Reading Mutations in a Minibinder for a Hemerythrin Domain-Containing Protein

The starting design is a helical minibinder of 93 residues, modelled against a hemerythrin domain-containing protein from Sphingomonadales.

Target sequence: MNEAPVSYEKLIAEHGVIDAALARLAVLVKDDEPDLPGVILALSDLSSELSAHLAHEDGFLYSRMLTNGTPEGQAAAQTFIAEFAELRHDWGLYLGEWNRECIAGNWAQFRQETDAMIARFAGRVAVENNLLYTMALRIGVITLRHTG

Starting binder sequence: MSREARREVAELARALAERLREARERGEPPPFAIEFSSRARELARRFGDDEDADRALDLIERKAQGLAFIPPGDEQWERFIEAFEELARRAER

Structure prediction before any mutation:
Amino acid sequence: MNEAPVSYEKLIAEHGVIDAALARLAVLVKDDEPDLPGVILALSDLSSELSAHLAHEDGFLYSRMLTNGTPEGQAAAQTFIAEFAELRHDWGLYLGEWNRECIAGNWAQFRQETDAMIARFAGRVAVENNLLYTMALRIGVITLRHTG
Amino acid sequence: MSREARREVAELARALAERLREARERGEPPPFAIEFSSRARELARRFGDDEDADRALDLIERKAQGLAFIPPGDEQWERFIEAFEELARRAER
């Protein structure tokens, strides 16, 4: 029996969770006064959700597009991976540089960089929803729903 | 920083740097980074009264979380390794 551990609906649902995490972070950085415990928790939650989501994309979606997809699907996978590389890299550096002491001492800069990161991820989520996942569904590398 | 906290912080930072060097040599992604982030959080709960330990463990946790997103061939990987090695050296002093 074949299992499809990653479906269109699952990927979209994961984006919904990521969008909610981004929104919580956005609320926290609107305040002139930092909520350090809240921010650290929000960053940790967002990072965890992103890591899990990327594992599904890398381990299933892109793997299938690159090995079992049409030439169009293979080219698209390479393009989407390449376009995300800079954002993924910048996020890693951002997480590694913004510890509690740094955030507390540089709240205005942290707010600005966080707003920028949120905007970049929102844009990437939209591209994945509108172009990547619809193509993956069309060429048959994912199903619409997971059916047991 | 207490002697016990100093030992645990140094061991964690050094272990992470060593694992990163090994993974980079093999061209492997760092799936273990989440594990080290979790270990740093656990030690921070244990040594929460030690301000210096808490600061060092927070830095380890944050850098380990960020490292999960840096591909193995990236030049920034070396900066993470160097940061963990410096943390270990400082903790040992």

All structures and binding effects here are computed rather than measured, and may be mistaken.

The binder rests mainly on its helix 3. At one end, its Asp54 and Asp58 form salt bridges with the target's Arg100, and its Arg55 with the target's Glu101. At the other, its Phe69 nestles among the target's Leu50, Leu54, Trp91 and Leu95. The following loop and helix 4 reach the target's His89 and Leu93.

Each candidate carries mutations in the binder and is compared with the parent, the best design up to that point.

1. Problem: Should p.Arg62Tyr in helix 3 with p.Gln76Asp in helix 4 bind worse than the parent? Solution: Yes, the prediction is worse. Tyr62 keeps arginine's contact with the target's Ile40 and Leu43 and hydrogen-bonds to the Ile40 backbone, but leaves Asn99. Asp76 hydrogen-bonds to the target's His89. Meanwhile, binder residues 55 and 58 lose their salt bridges, which may outweigh the new bonds.

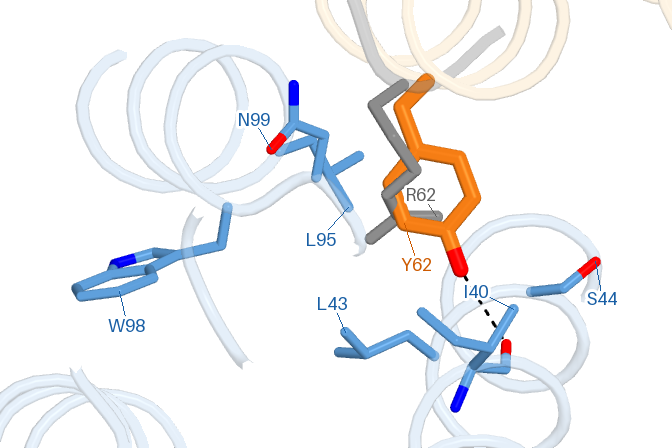
p.Arg62Tyr near the target's Ile40, Leu43 and Asn99, with the old side chain gray, the new one orange and target residues blue. Dashes in these pictures mark polar contacts in a single prediction; the description keeps to bonds found in a majority of the models.

2. Problem: Would p.Asp58Ser and p.Arg62Lys in helix 3, with p.Phe80Ala in helix 4, strengthen the grip? Solution: No, the predicted grip is far weaker. No reliable pose emerges. Serine cannot keep the salt bridge to the target's Arg100, lysine lacks arginine's flat tip, and alanine removes the ring that touched the target's Leu93. Their separate effects are unknown.

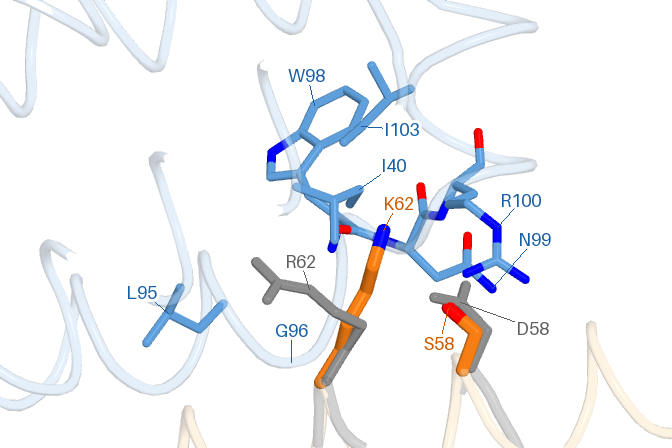
p.Arg62Lys and p.Asp58Ser near the target's Ile40, Asn99 and Arg100, overlaid on the parent's pose.

3. Problem: Gain, loss or no change from p.Leu59Phe and p.Arg62Tyr, both in helix 3? Solution: A predicted loss. Leu59 grazed the target's Gly96 and Asn99, whereas Phe59 finds no lasting contact. Tyr62 lies against the target's Trp98 and Asn99, away from Ile40 and Leu43. The binder's Asp58 trades its hydrogen bond to the target's Arg100 backbone for one to Asn99. These rigid rings may fit poorly here.

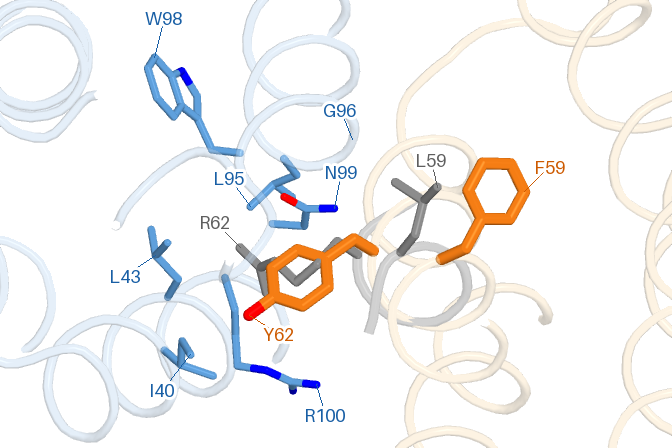
p.Arg62Tyr and p.Leu59Phe near the target's Gly96, Trp98 and Asn99.

4. Problem: Is a candidate with p.Arg41Leu in helix 2 and p.Asp58Glu in helix 3 expected to bind worse than the parent? Solution: Yes, far worse. Its placement is uncertain. Arg41 had no regular target contact, while Asp58 engaged both the side chain and backbone of the target's Arg100. Glutamate keeps the charge but may be too long, although p.Arg41Leu could also contribute.

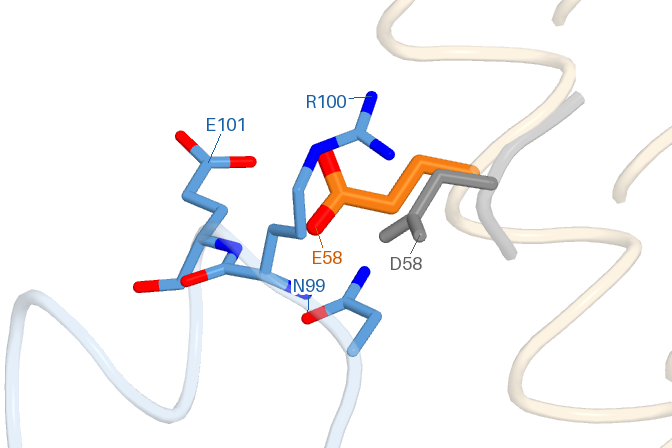
p.Asp58Glu near the target's Asn99, Arg100 and Glu101, overlaid on the parent's pose.

5. Problem: Would p.Arg62Glu and p.Gln65Asp in helix 3 tighten binding? Solution: No, modelled binding weakens sharply. The candidate finds no convincing position. Arg62 lay against the target's Ile40 and Leu43, and Gln65 hydrogen-bonded to its Ser44. Acids are costly to strip of water, and may be unwelcome on this partly hydrophobic surface.

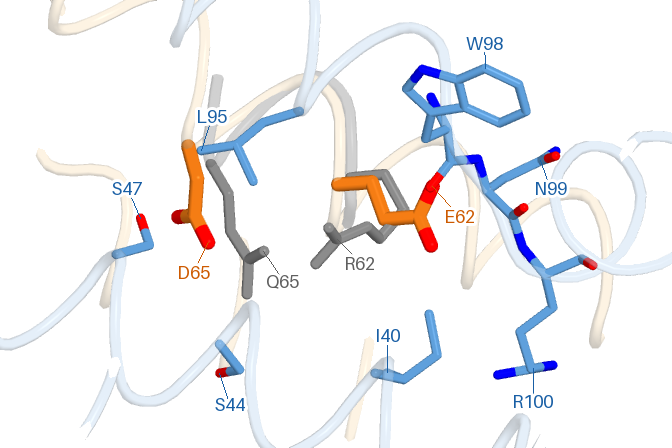
p.Arg62Glu and p.Gln65Asp near the target's Ile40, Ser44 and Asn99, overlaid on the parent's pose.

6. Problem: Gain, loss or no change from p.Asp58Asn and p.Lys63Asn in helix 3, with p.Asp74Asn in the loop? Solution: A large predicted loss. No dependable pose remains. The original residues bonded to the target's Arg100, Gly96 backbone and His89, respectively. Asparagine is neutral and much shorter than lysine, so several anchors may weaken together.

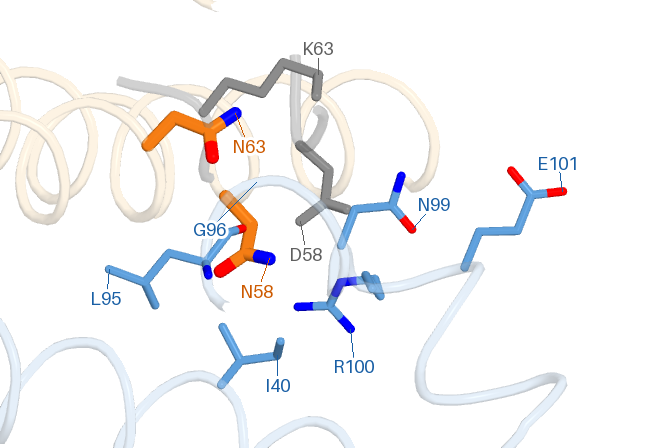
p.Asp58Asn and p.Lys63Asn near the target's Gly96, Asn99 and Arg100.

7. Problem: Should p.Gln65Ile in helix 3 with p.Arg79Met in helix 4 bind worse than the parent? Solution: No, the prediction is about the same. Isoleucine gives up the hydrogen bond to the target's Ser44, while Met79 touches the target's Leu43 and Ser44, where Arg79 had no regular partner. The binder sits differently, so this is more than a local exchange. The starting design remains the parent.

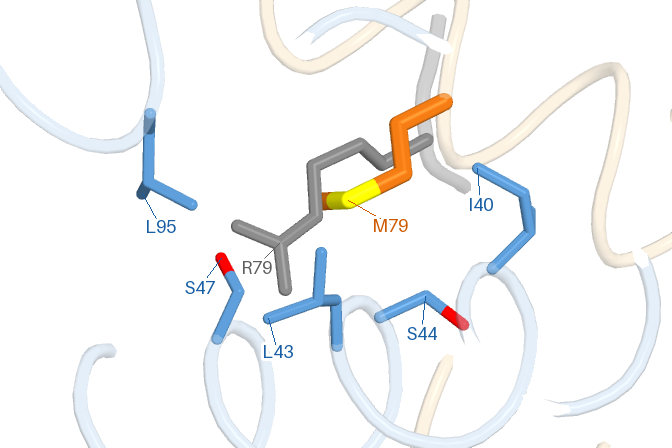
p.Arg79Met near the target's Leu43 and Ser44, with the parent overlaid on the new pose.

8. Problem: Would p.Leu59Phe in helix 3 and p.Asp74Asn in the loop strengthen the grip? Solution: No, a much weaker grip is predicted. The pose cannot be trusted. Phenylalanine may crowd the target's Gly96 and Asn99, and asparagine may be a poorer partner for its His89. Each mutation appeared in an earlier loss, but neither is tested alone.

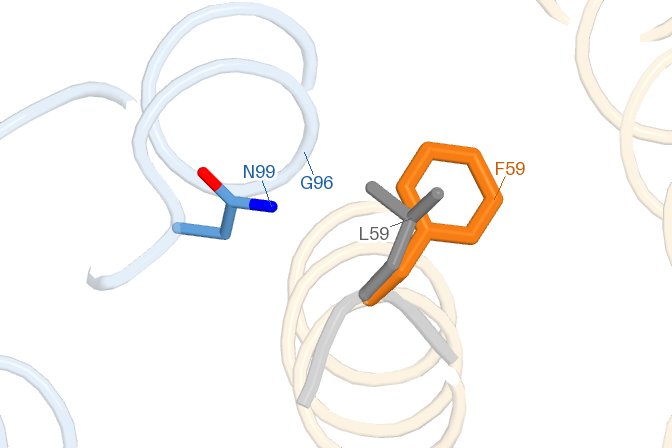
p.Leu59Phe near the target's Gly96 and Asn99, overlaid on the parent's pose.

9. Problem: Gain, loss or no change from p.Ala33Glu in helix 2, with p.Arg55Asp and p.Asp58Ser in helix 3? Solution: A predicted gain. Residue 55 switches its salt bridge from the target's Glu101 to Arg100, despite now placing like charges together at Glu101. Ser58 keeps the hydrogen bond to the Arg100 backbone, and the binder's Glu51 also pairs with that arginine. Glu33 has no steady contact. Neighboring acids may replace the charge lost at 58, which could explain the contrast with candidate 2. This becomes the parent, with all three mutations.

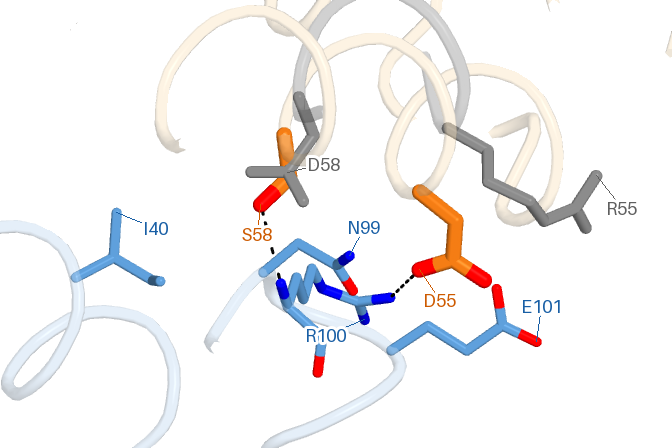
p.Asp58Ser and p.Arg55Asp near the target's Asn99, Arg100 and Glu101.

10. Problem: Is a candidate with p.Asp54Glu and p.Leu59Val in helix 3 expected to bind worse than this parent? Solution: No, it should bind better. In this parent, Asp54 only brushes the target's Arg100. The longer Glu54 rests against it and forms a salt bridge, while Val59 preserves leucine's contact with the target's Asn99. Extra reach is a plausible explanation, though the mutations are not separated. Both carry forward into the new parent.

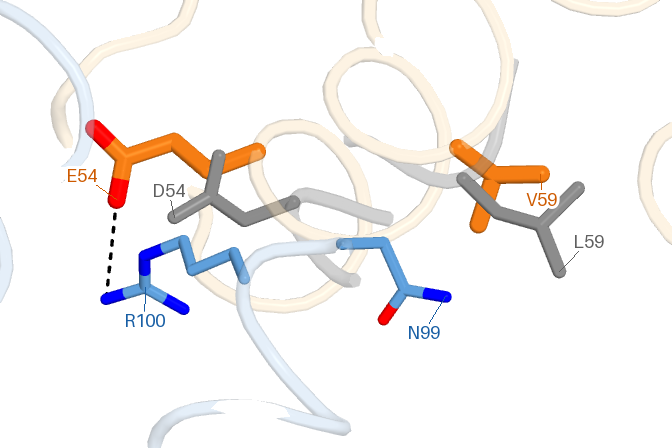
p.Asp54Glu and p.Leu59Val near the target's Asn99 and Arg100.

11. Problem: Would p.Gly66Trp and p.Phe69Gln in helix 3, with p.Ile70Gln in the loop, tighten binding? Solution: No, predicted binding falls steeply. No credible pose is found. Polar glutamines replace the ring in the target's leucine-rich patch and the isoleucine against its His89 and Gly92. Tryptophan may also be too bulky where glycine skimmed the target's Gly92 and Leu95.

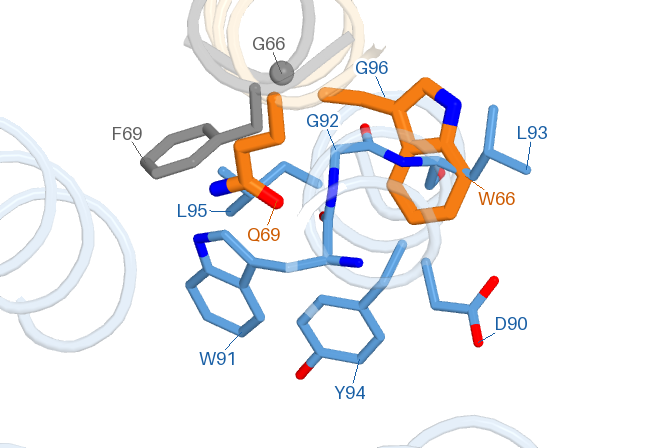
p.Phe69Gln and p.Gly66Trp near the target's Trp91, Gly92 and Leu95, overlaid on the parent's pose.

12. Problem: Gain, loss or no change from p.Arg62Asp, p.Gly66Tyr and p.Ala68Asp in helix 3? Solution: A heavy computed loss. The binder has no clear placement. Asp68 could in principle pair with the target's Arg88, which alanine lightly touched. However, Asp62 brings charge toward the target's Leu43 and Trp98, and another ring at 66 may obstruct close approach.

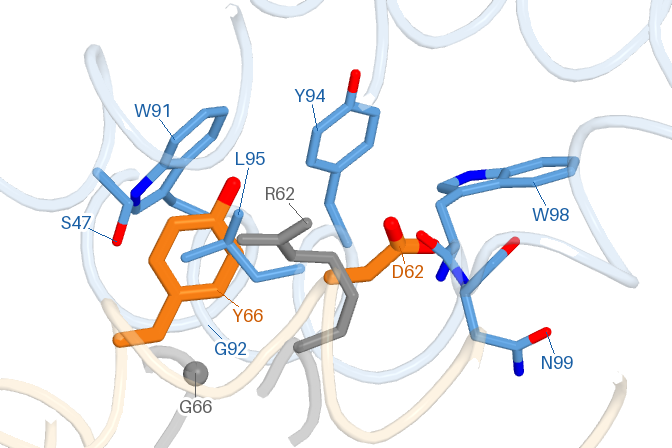
p.Arg62Asp and p.Gly66Tyr near the target's Gly92, Leu95 and Trp98, overlaid on the parent's pose.

13. Problem: Should p.Ala40Val and p.Ala44Tyr in helix 2, with p.Ile70Leu in the loop, bind worse than the parent? Solution: No, the prediction is about level. Val40 stays out of the interface, Tyr44 just grazes the target's Ile40, and Leu70 keeps isoleucine's contacts with the target's His89 and Gly92, as suits a similar hydrophobic side chain. The parent stays.

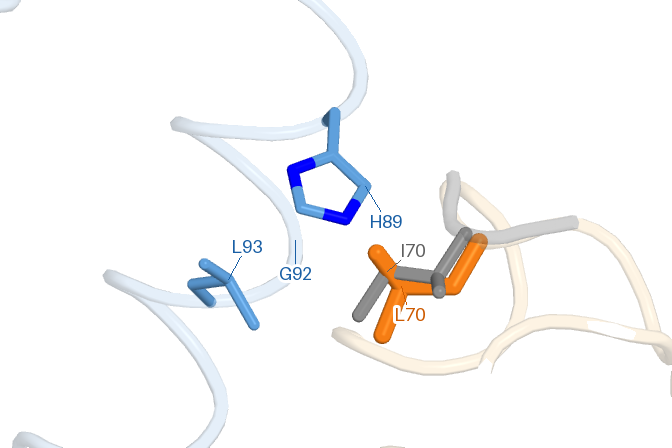
p.Ile70Leu near the target's His89, Gly92 and Leu93.

14. Problem: Would p.Ala44Tyr in helix 2, with p.Arg62Gly and p.Gln65Arg in helix 3, strengthen the grip? Solution: No, predicted binding stays roughly where it was. Gly62 gives up arginine's packing against the target's Leu43, Trp98 and Asn99, and Tyr44 makes no lasting contact. Arg65 hydrogen-bonds to the target's Ser44 and Ser48, where glutamine rested on Ser47, and may compensate. Arg62 is thus dispensable in this combination, but the parent stays.

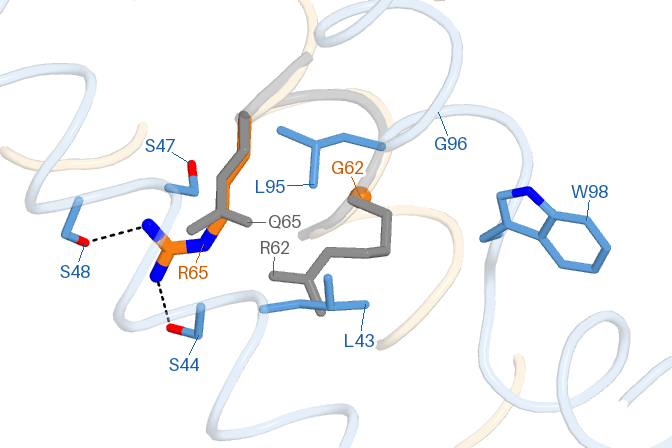
p.Arg62Gly and p.Gln65Arg near the target's Ser44, Ser48 and Trp98.

15. Problem: Gain, loss or no change from p.Gln65Arg in helix 3 and p.Ile70Leu in the loop? Solution: A large predicted loss. Arg65 bonds to the target's Ser44 but not Ser48, Leu70 keeps the target's His89 but leaves Gly92, and the binder's Glu54 loses its salt bridge to the target's Arg100. Each mutation was tolerated in other company, and these contacts do not fully explain so large a drop.

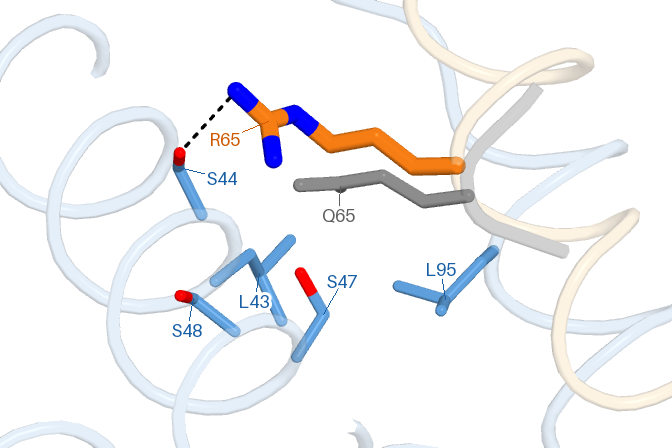
p.Gln65Arg near the target's Ser44, Ser47 and Ser48.

The best design is candidate 10, which carries p.Ala33Glu, p.Asp54Glu, p.Arg55Asp, p.Asp58Ser and p.Leu59Val. It is predicted to bind far better than the start, with a confidently modelled interface.

Final binder sequence: MSREARREVAELARALAERLREARERGEPPPFEIEFSSRARELARRFGDDEDAEDALSVIERKAQGLAFIPPGDEQWERFIEAFEELARRAER

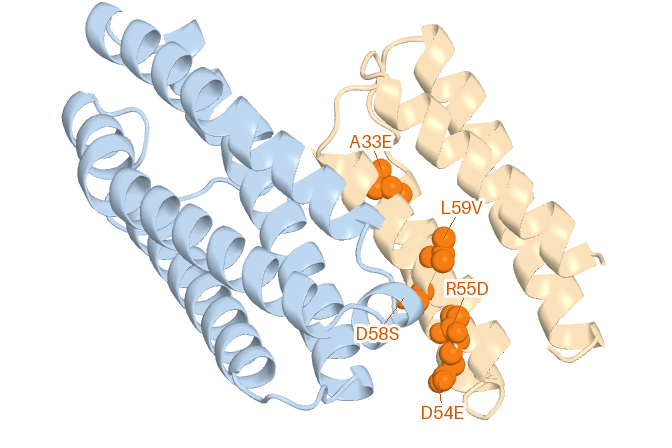
The whole final complex, with the target pale blue, the binder pale orange and side chains that differ from the start as orange spheres.

What does this target want? The predictions favor acids around its Arg100, supplied by the binder's Glu51, Glu54 and Asp55, with a small Ser58 bonding to that arginine's backbone. They favor keeping the binder's Phe69 in the target's leucine-rich patch, a compact aliphatic residue at 59 and a hydrophobic one at 70. The best design also retains Arg62 against the target's Leu43 and Trp98, Lys63 at its Gly96 backbone, Asp74 at its His89, and polar side chains at 41, 61 and 65 along its Ser44 and Ser47.

The predictions disfavor combinations with rings at binder positions 59, 62 or 66, acids at 62, glutamines at 69 and 70, or asparagine at 74, and they disfavor pairing Arg65 with Leu70. Because every candidate changes several residues, these preferences are inferences about combinations.